The target was the RNA polymerase sigma factor 70 region 4 type 2 domain-containing protein from a Planctomycetota bacterium.

Target sequence: MLGSPILDHTAARTPSLDLRRGVRRDFAERLVERAKHLPEPDRYLIEGVFRDGRSIAELSAMWGEHPERGRSPKALRRRLHRLVDRLNSPRYLFVAEYRDRWAPTRRRVATACVLHGMSLREAAEALGTSLHTVRRHFDAVSEIVEAMRGGVVS

Starting minibinder: EDLWEKLGQALFYVEFEDSEGSDIDEKIIDKYFEQIANAKDEEEAIRILKRFYRYLKRLRRELERREERER

Predicted starting complex, target first:
Amino acid sequence: MLGSPILDHTAARTPSLDLRRGVRRDFAERLVERAKHLPEPDRYLIEGVFRDGRSIAELSAMWGEHPERGRSPKALRRRLHRLVDRLNSPRYLFVAEYRDRWAPTRRRVATACVLHGMSLREAAEALGTSLHTVRRHFDAVSEIVEAMRGGVVS
Amino acid sequence: EDLWEKLGQALFYVEFEDSEGSDIDEKIIDKYFEQIANAKDEEEAIRILKRFYRYLKRLRRELERREERER
Repeated sequence: MLGSPILDHTAARTPSLDLRRGVRRDFAERLVERAKHLPEPDRYLIEGVFRDGRSIAELSAMWGEHPERGRSPKALRRRLHRLVDRLNSPRYLFVAEYRDRWAPTRRRVATACVLHGMSLREAAEALGTSLHTVRRHFDAVSEIVEAMRGGVVS
Repeated sequence: EDLWEKLGQALFYVEFEDSEGSDIDEKIIDKYFEQIANAKDEEEAIRILKRFYRYLKRLRRELERREERER
């Protein structure tokens, strides 16, 4: 039953073309899944490019003067690069997986600084807390991430 | 580390920087995928993947330099 009867009918496919499509598909699907932890404007940018296949120029035109999403094509391109780097970083992945295990303040700091990309000052303002408190929790998260990468608990 | 994931990221940057589609690099990229598809074993495929990844990183730097000069 699971002998893959469709494979016989797809003899016209080339293995190299399948590999290239697979690399692109896997990359796109991974980014879209990870983008679920981003603020909506950033998530829409990732989804627009990687799920919907739209160009930066198209997204810029579609969003126009939108207060949160509207940016020039050059600005959107720079933002996309930063988001792709963030979504692939070990720190982002760790925080996305483990933040719900932390106390509320640490969770909020990690979400703001690591997932949403705020500076420590921006996070302090957004959360209504001191810069000292934000830095303390951010440093603690950074130490935990480094411990995981260093294999301390291996 | 996932070499496949790193390849996908490197390929994205090259293709994204080449917005008007310089087709010369497409032939080189296709040749690398053909070599990987035709590799005799996993060890050879990994060697080719690593070479391809280095090529893509170098190509990205070249494309970024061209963009900065043209402004």

All structures and binding effects described here were inferred by computation, and none was measured.

## Mutant 1: Y13W

Y13W enlarged Tyr13, a residue of the binder's first helix that lay against target His81 and hydrogen-bonded to Asp85. The mutation was predicted to spare affinity and was not retained. Tryptophan contacted His81 and Val84 but missed Asp85, and binder Phe16 lost its backbone hydrogen bond to target Arg77. Added nonpolar contact may have offset these losses.

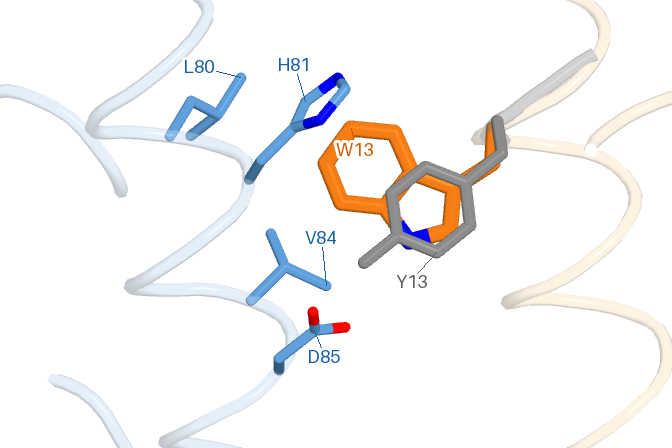
Y13W beside target His81, Val84 and Asp85, with the old side chain gray, the new one orange and target residues blue. The close-ups each come from a single predicted structure, whose polar contacts are dashed; the text follows the consensus of the predictions, so the two can differ.

## Mutant 2: E15D and F16T

Two first-helix edits were combined. E15D shortened a glutamate paired with target Arg20 and Arg24, while F16T removed a ring that contacted target Ile56, Arg77, Leu80 and His81. Together they reduced predicted affinity and were discarded. Aspartate kept both salt bridges, but threonine reached only His81, forming a hydrogen bond there while the backbone bond to Arg77 disappeared. Lost aromatic packing was a plausible cause, although neither edit was tested alone.

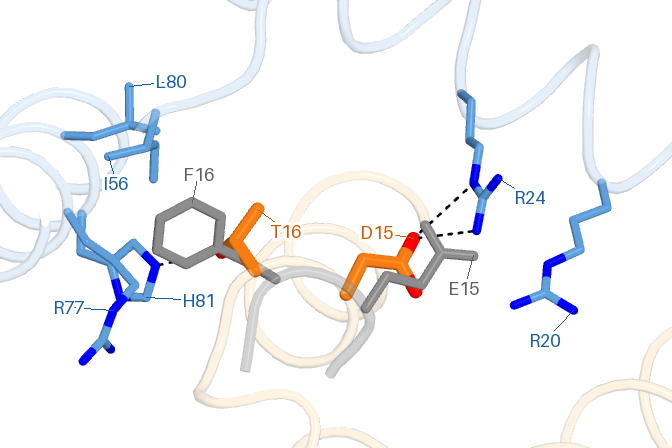
E15D and F16T with target Arg20, Arg24, Ile56, Arg77, Leu80 and His81.

## Mutant 3: E34V

In the binder's second helix, E34V replaced a glutamate resting against target Ser16. The modelled hold on the target stayed about as it was, and the current lead stood. Valine also met Ser16, suggesting that this contact needed no charge.

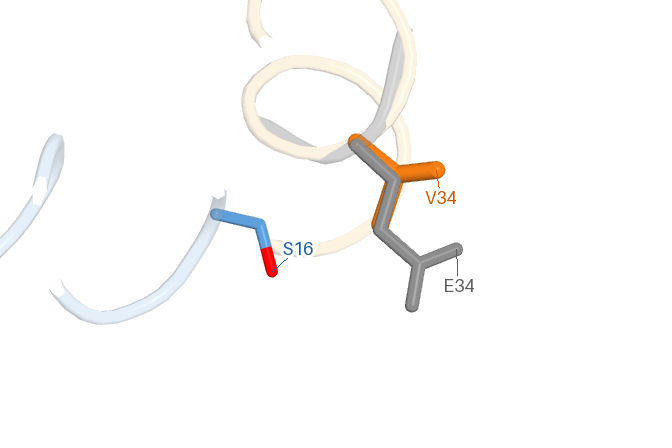
E34V next to target Ser16.

## Mutant 4: Q9L

Q9L altered first-helix Gln9, which contacted target Phe27 and Asn88 and hydrogen-bonded to Asp85. With this edit, the binder was predicted to outbind the current lead, and took its place. Leucine kept the Phe27 and Asn88 contacts without the hydrogen bond, while binder Phe16 and Glu34 lost touch with target Ile56 and Ser16, respectively. A nonpolar side chain probably suited the Phe27 ring better than an amide, which is costly to strip of water.

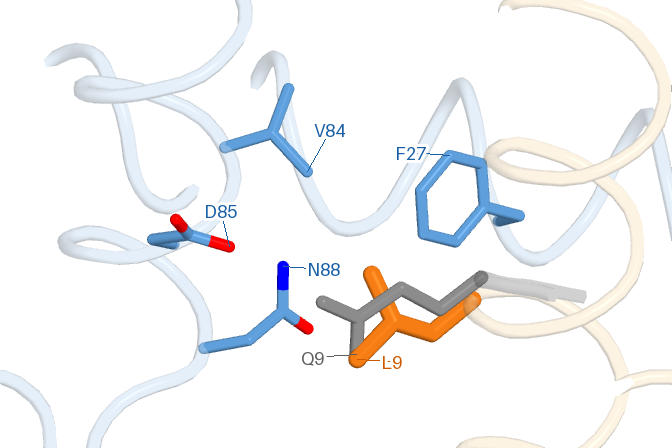
Q9L among target Phe27, Val84, Asp85 and Asn88.

## Mutant 5: F12W

F12W enlarged the first-helix ring that sat against target Phe27, Phe50 and Val84. The computed verdict was a gain, and this mutant became the current lead. Tryptophan kept all three partners and also reached Leu80, so the larger indole probably filled this hydrophobic pocket more completely. Elsewhere, binder Glu34 regained target Ser16, and binder Leu7 drew away from target Val23.

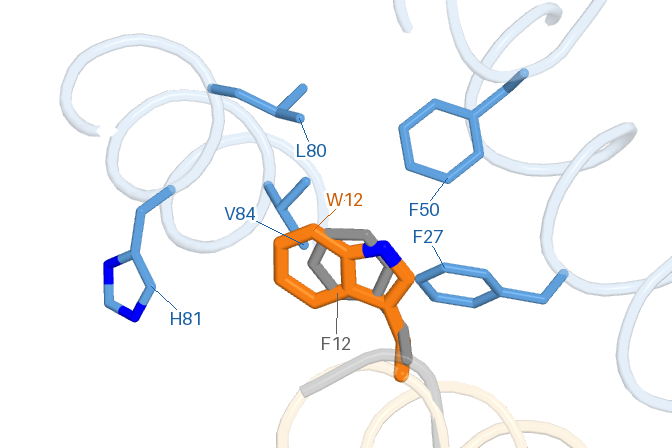
F12W among target Phe27, Phe50, Leu80 and Val84.

## Mutant 6: E26Y

E26Y exchanged a second-helix glutamate, salt-bridged to target Arg20, for an uncharged aromatic residue. The variant was expected to keep its affinity and was not adopted. Tyrosine only grazed Arg20, while binder Trp4 picked up target Leu19. The bridge may have been dispensable because binder Glu15 and Asp30 still paired with the same arginine.

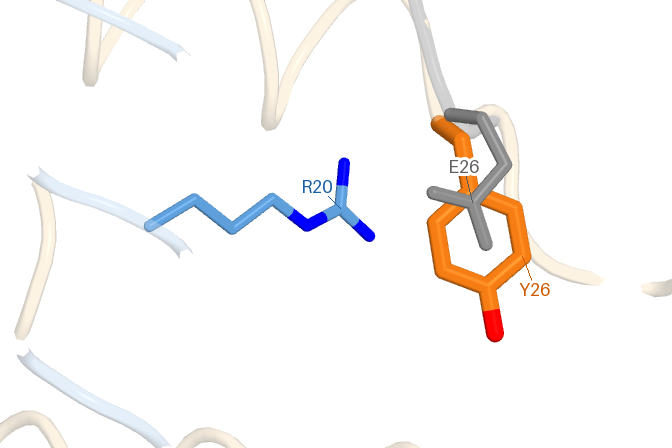
E26Y near target Arg20.

## Mutant 7: L7V

L7V shortened a first-helix leucine that only brushed target Val23. The mutation had little effect on predicted affinity, so leucine stayed. Valine made no persistent contact with the target, and there had apparently been little to lose.

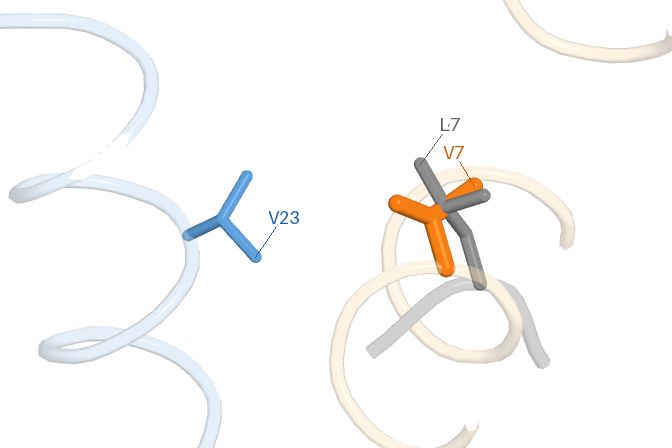
L7V near target Val23.

## Mutant 8: E5A

E5A truncated first-helix Glu5, which lay along target Arg30 and formed salt bridges with both Arg30 and Arg34. The substitution was roughly neutral for modelled affinity and was set aside. Alanine scarcely reached Arg30, and binder Trp4 gained contact with target Leu19. Competition from water may have limited the value of these ion pairs, or alanine's helix preference may have compensated.

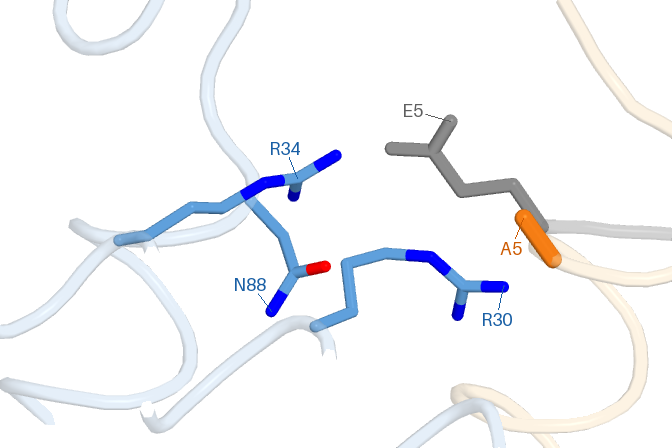
E5A with target Arg30, Arg34 and Asn88.

## Mutant 9: W4L

Near the start of the first helix, W4L removed an indole that contacted target Val23 and Asp26 and hydrogen-bonded to the latter. The predicted grip was left much as before, and Trp4 remained. Leucine made only glancing contact with Val23, and binder Phe33 lost target Ser16 and Val23. The contacts did not explain why these losses were tolerated.

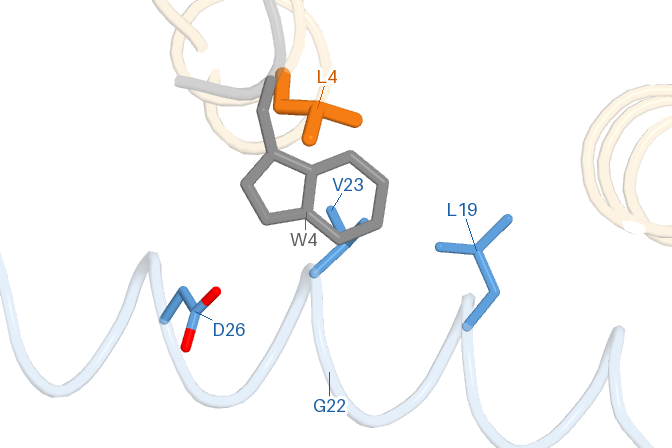
W4L with target Leu19, Gly22, Val23 and Asp26.

## Mutant 10: E1M and R71Q

E1M and R71Q changed the binder's two terminal residues, neither of which had a stable target contact. With both in place, the binder appeared in the model to outperform the current lead, and both were carried forward. Met1 settled against target Asn88, Gln71 made no lasting contact, and binder Trp4 lost its hydrogen bond to target Asp26. Methionine may have usefully extended the interface, but the credit could not be assigned to either edit alone.

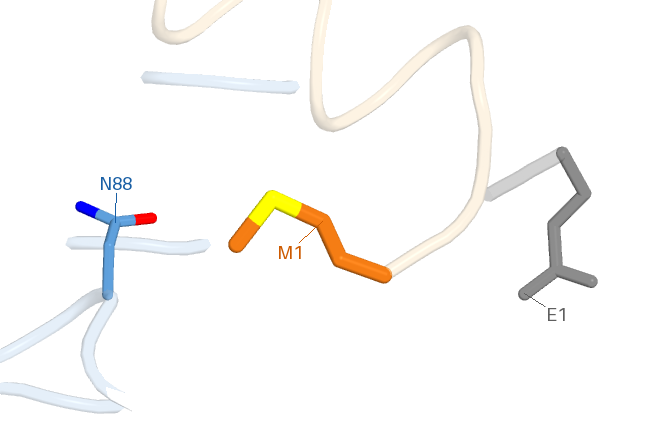
E1M near target Asn88, with the old binder superposed on the new pose.

## Mutant 11: L9V

L9V trimmed the first-helix leucine lying against target Phe27 and Asn88. The computed verdict was neutral, and leucine was kept. Valine retained only Phe27, while binder Tyr13 gained a hydrogen bond to the backbone of target Asp85. Taken with Q9L, this suggested that nonpolar character beside Phe27 mattered more than side-chain length.

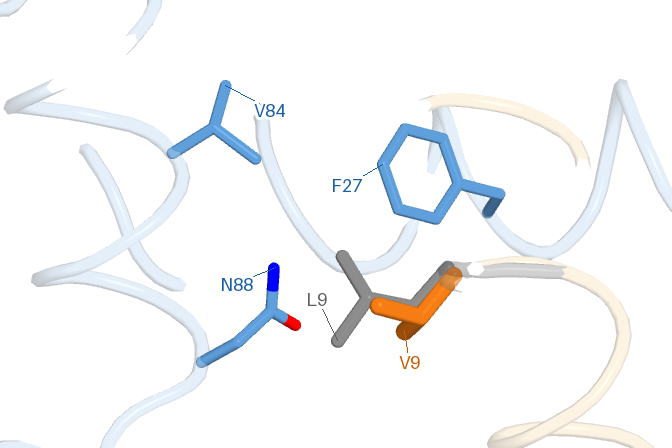
L9V with target Phe27, Val84 and Asn88.

## Mutant 12: F33S and R60K

F33S removed a second-helix ring that covered target Ser16, Leu19 and Arg20, and R60K replaced a third-helix arginine that barely reached target His81. This variant lost a great deal of predicted affinity and was rejected. Ser33 hydrogen-bonded to the backbone of target Leu19, and Lys60 had no persistent partner. The binder shifted, making new contacts through Trp4 and Leu11, but its Asp30 lost target Arg20 and its Ala37 lost target Pro15. Phe33 may have anchored the second helix, though the edits were not separated.

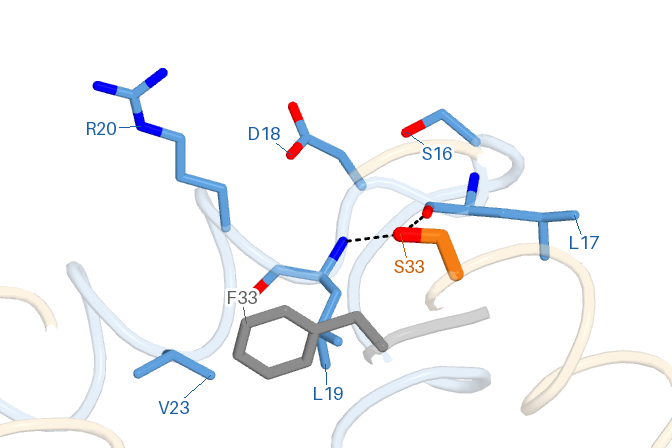
F33S with target Ser16, Leu19, Arg20 and Val23.

## Mutant 13: E34D

E34D shortened the second-helix glutamate adjoining target Ser16. The mutation was predicted to preserve affinity, and the current lead was unchanged. Aspartate kept the contact and added a hydrogen bond to Ser16. Since valine had also been tolerated, the position seemed fairly indifferent to chemistry.

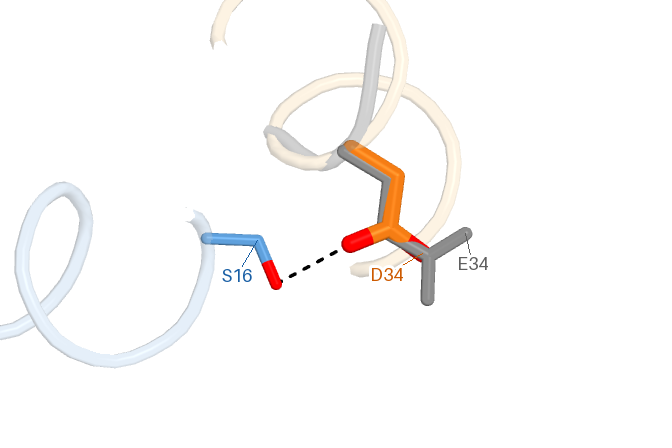
E34D next to target Ser16.

## Mutant 14: E15W

E15W put a bulky, neutral ring in place of the first-helix glutamate bridging target Arg20 and Arg24. The substitution lowered computed affinity and was dropped. Tryptophan found no stable partner, and the binder moved. Its Trp4 and Leu7 gained contacts, but Leu9 lost target Asn88 and Phe16 lost its backbone bond to target Arg77. An acid between the two arginines probably helped to position the helix, although added bulk could also have disturbed it.

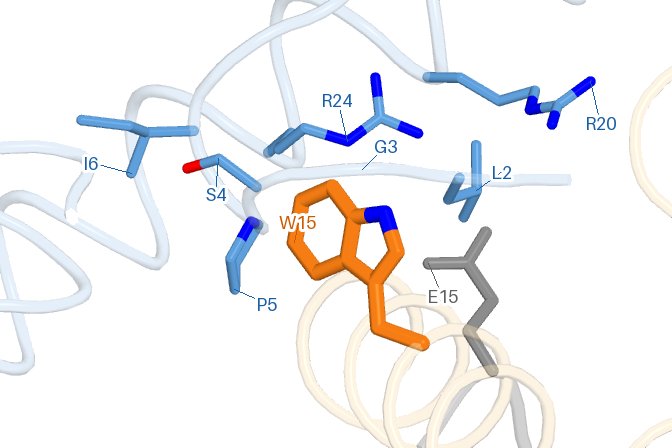
E15W with target Arg20, Arg24 and the N-terminal stretch from Leu2 to Ile6.

## Mutant 15: I36L

I36L swapped second-helix Ile36, which rested on target Leu19, for its isomer. The modelled hold was essentially unaltered, and isoleucine stayed. Leucine made the same contact, suggesting that either branching pattern could serve this nonpolar patch.

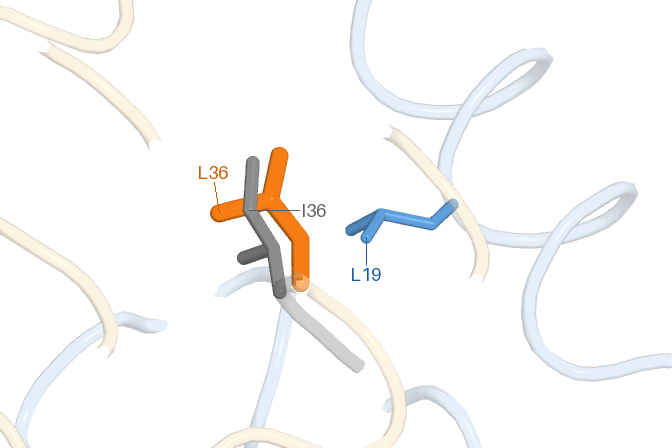
I36L beside target Leu19.

## Mutant 16: K31R

K31R changed a second-helix lysine with no consistent target contact. This binder was predicted to match the current lead and did not replace it. Arginine likewise stayed clear of the target and conserved the charge, which probably accounted for the result.

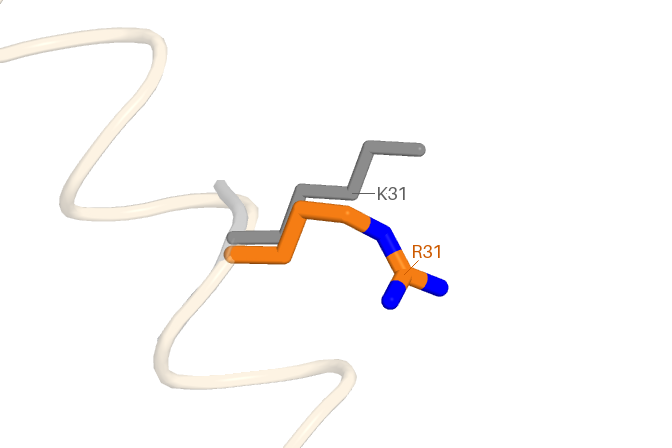
K31R, with no target residue close enough to be drawn.

## The resulting binder and the target's preferences

The best design was mutant 10, which carried E1M, Q9L, F12W and R71Q and was predicted to bind far better than the starting design, with a confidently modelled interface.

Final sequence: MDLWEKLGLALWYVEFEDSEGSDIDEKIIDKYFEQIANAKDEEEAIRILKRFYRYLKRLRRELERREEREQ

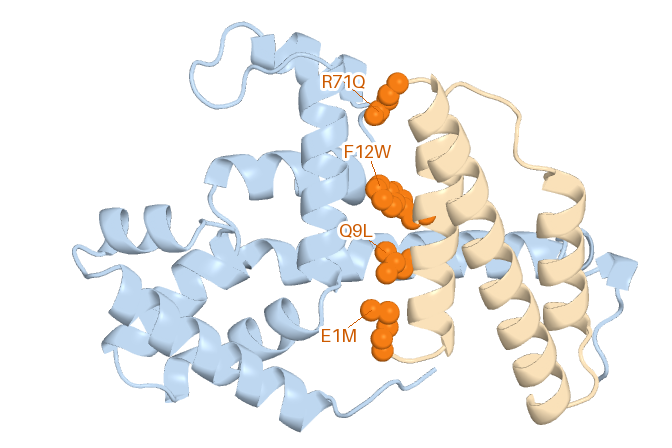
The final complex, with the target pale blue, the binder pale orange and the side chains that differ from the start as orange spheres.

The predictions favored a hydrophobic center on the binder's first helix, with tryptophan at position 12 against target Phe27, Phe50, Leu80 and Val84, and leucine or valine at position 9 beside Phe27. They also favored an acid at position 15, facing target Arg20 and Arg24. Aromatic rings seemed preferable at position 16, against target Arg77 and His81, and at position 33, over target Ser16, Leu19 and Arg20, though both inferences came from paired edits. The same caution applied to the benefit of Met1, near target Asn88, together with Gln71.

Binder positions 4, 5, 7, 13, 26, 31, 34 and 36 accepted the replacements tried, and individual salt bridges or hydrogen bonds there counted for little. The changes the predictions argued against were a bulky neutral residue at position 15 and small polar residues in place of the rings at 16 and 33, even where these offered a new hydrogen bond.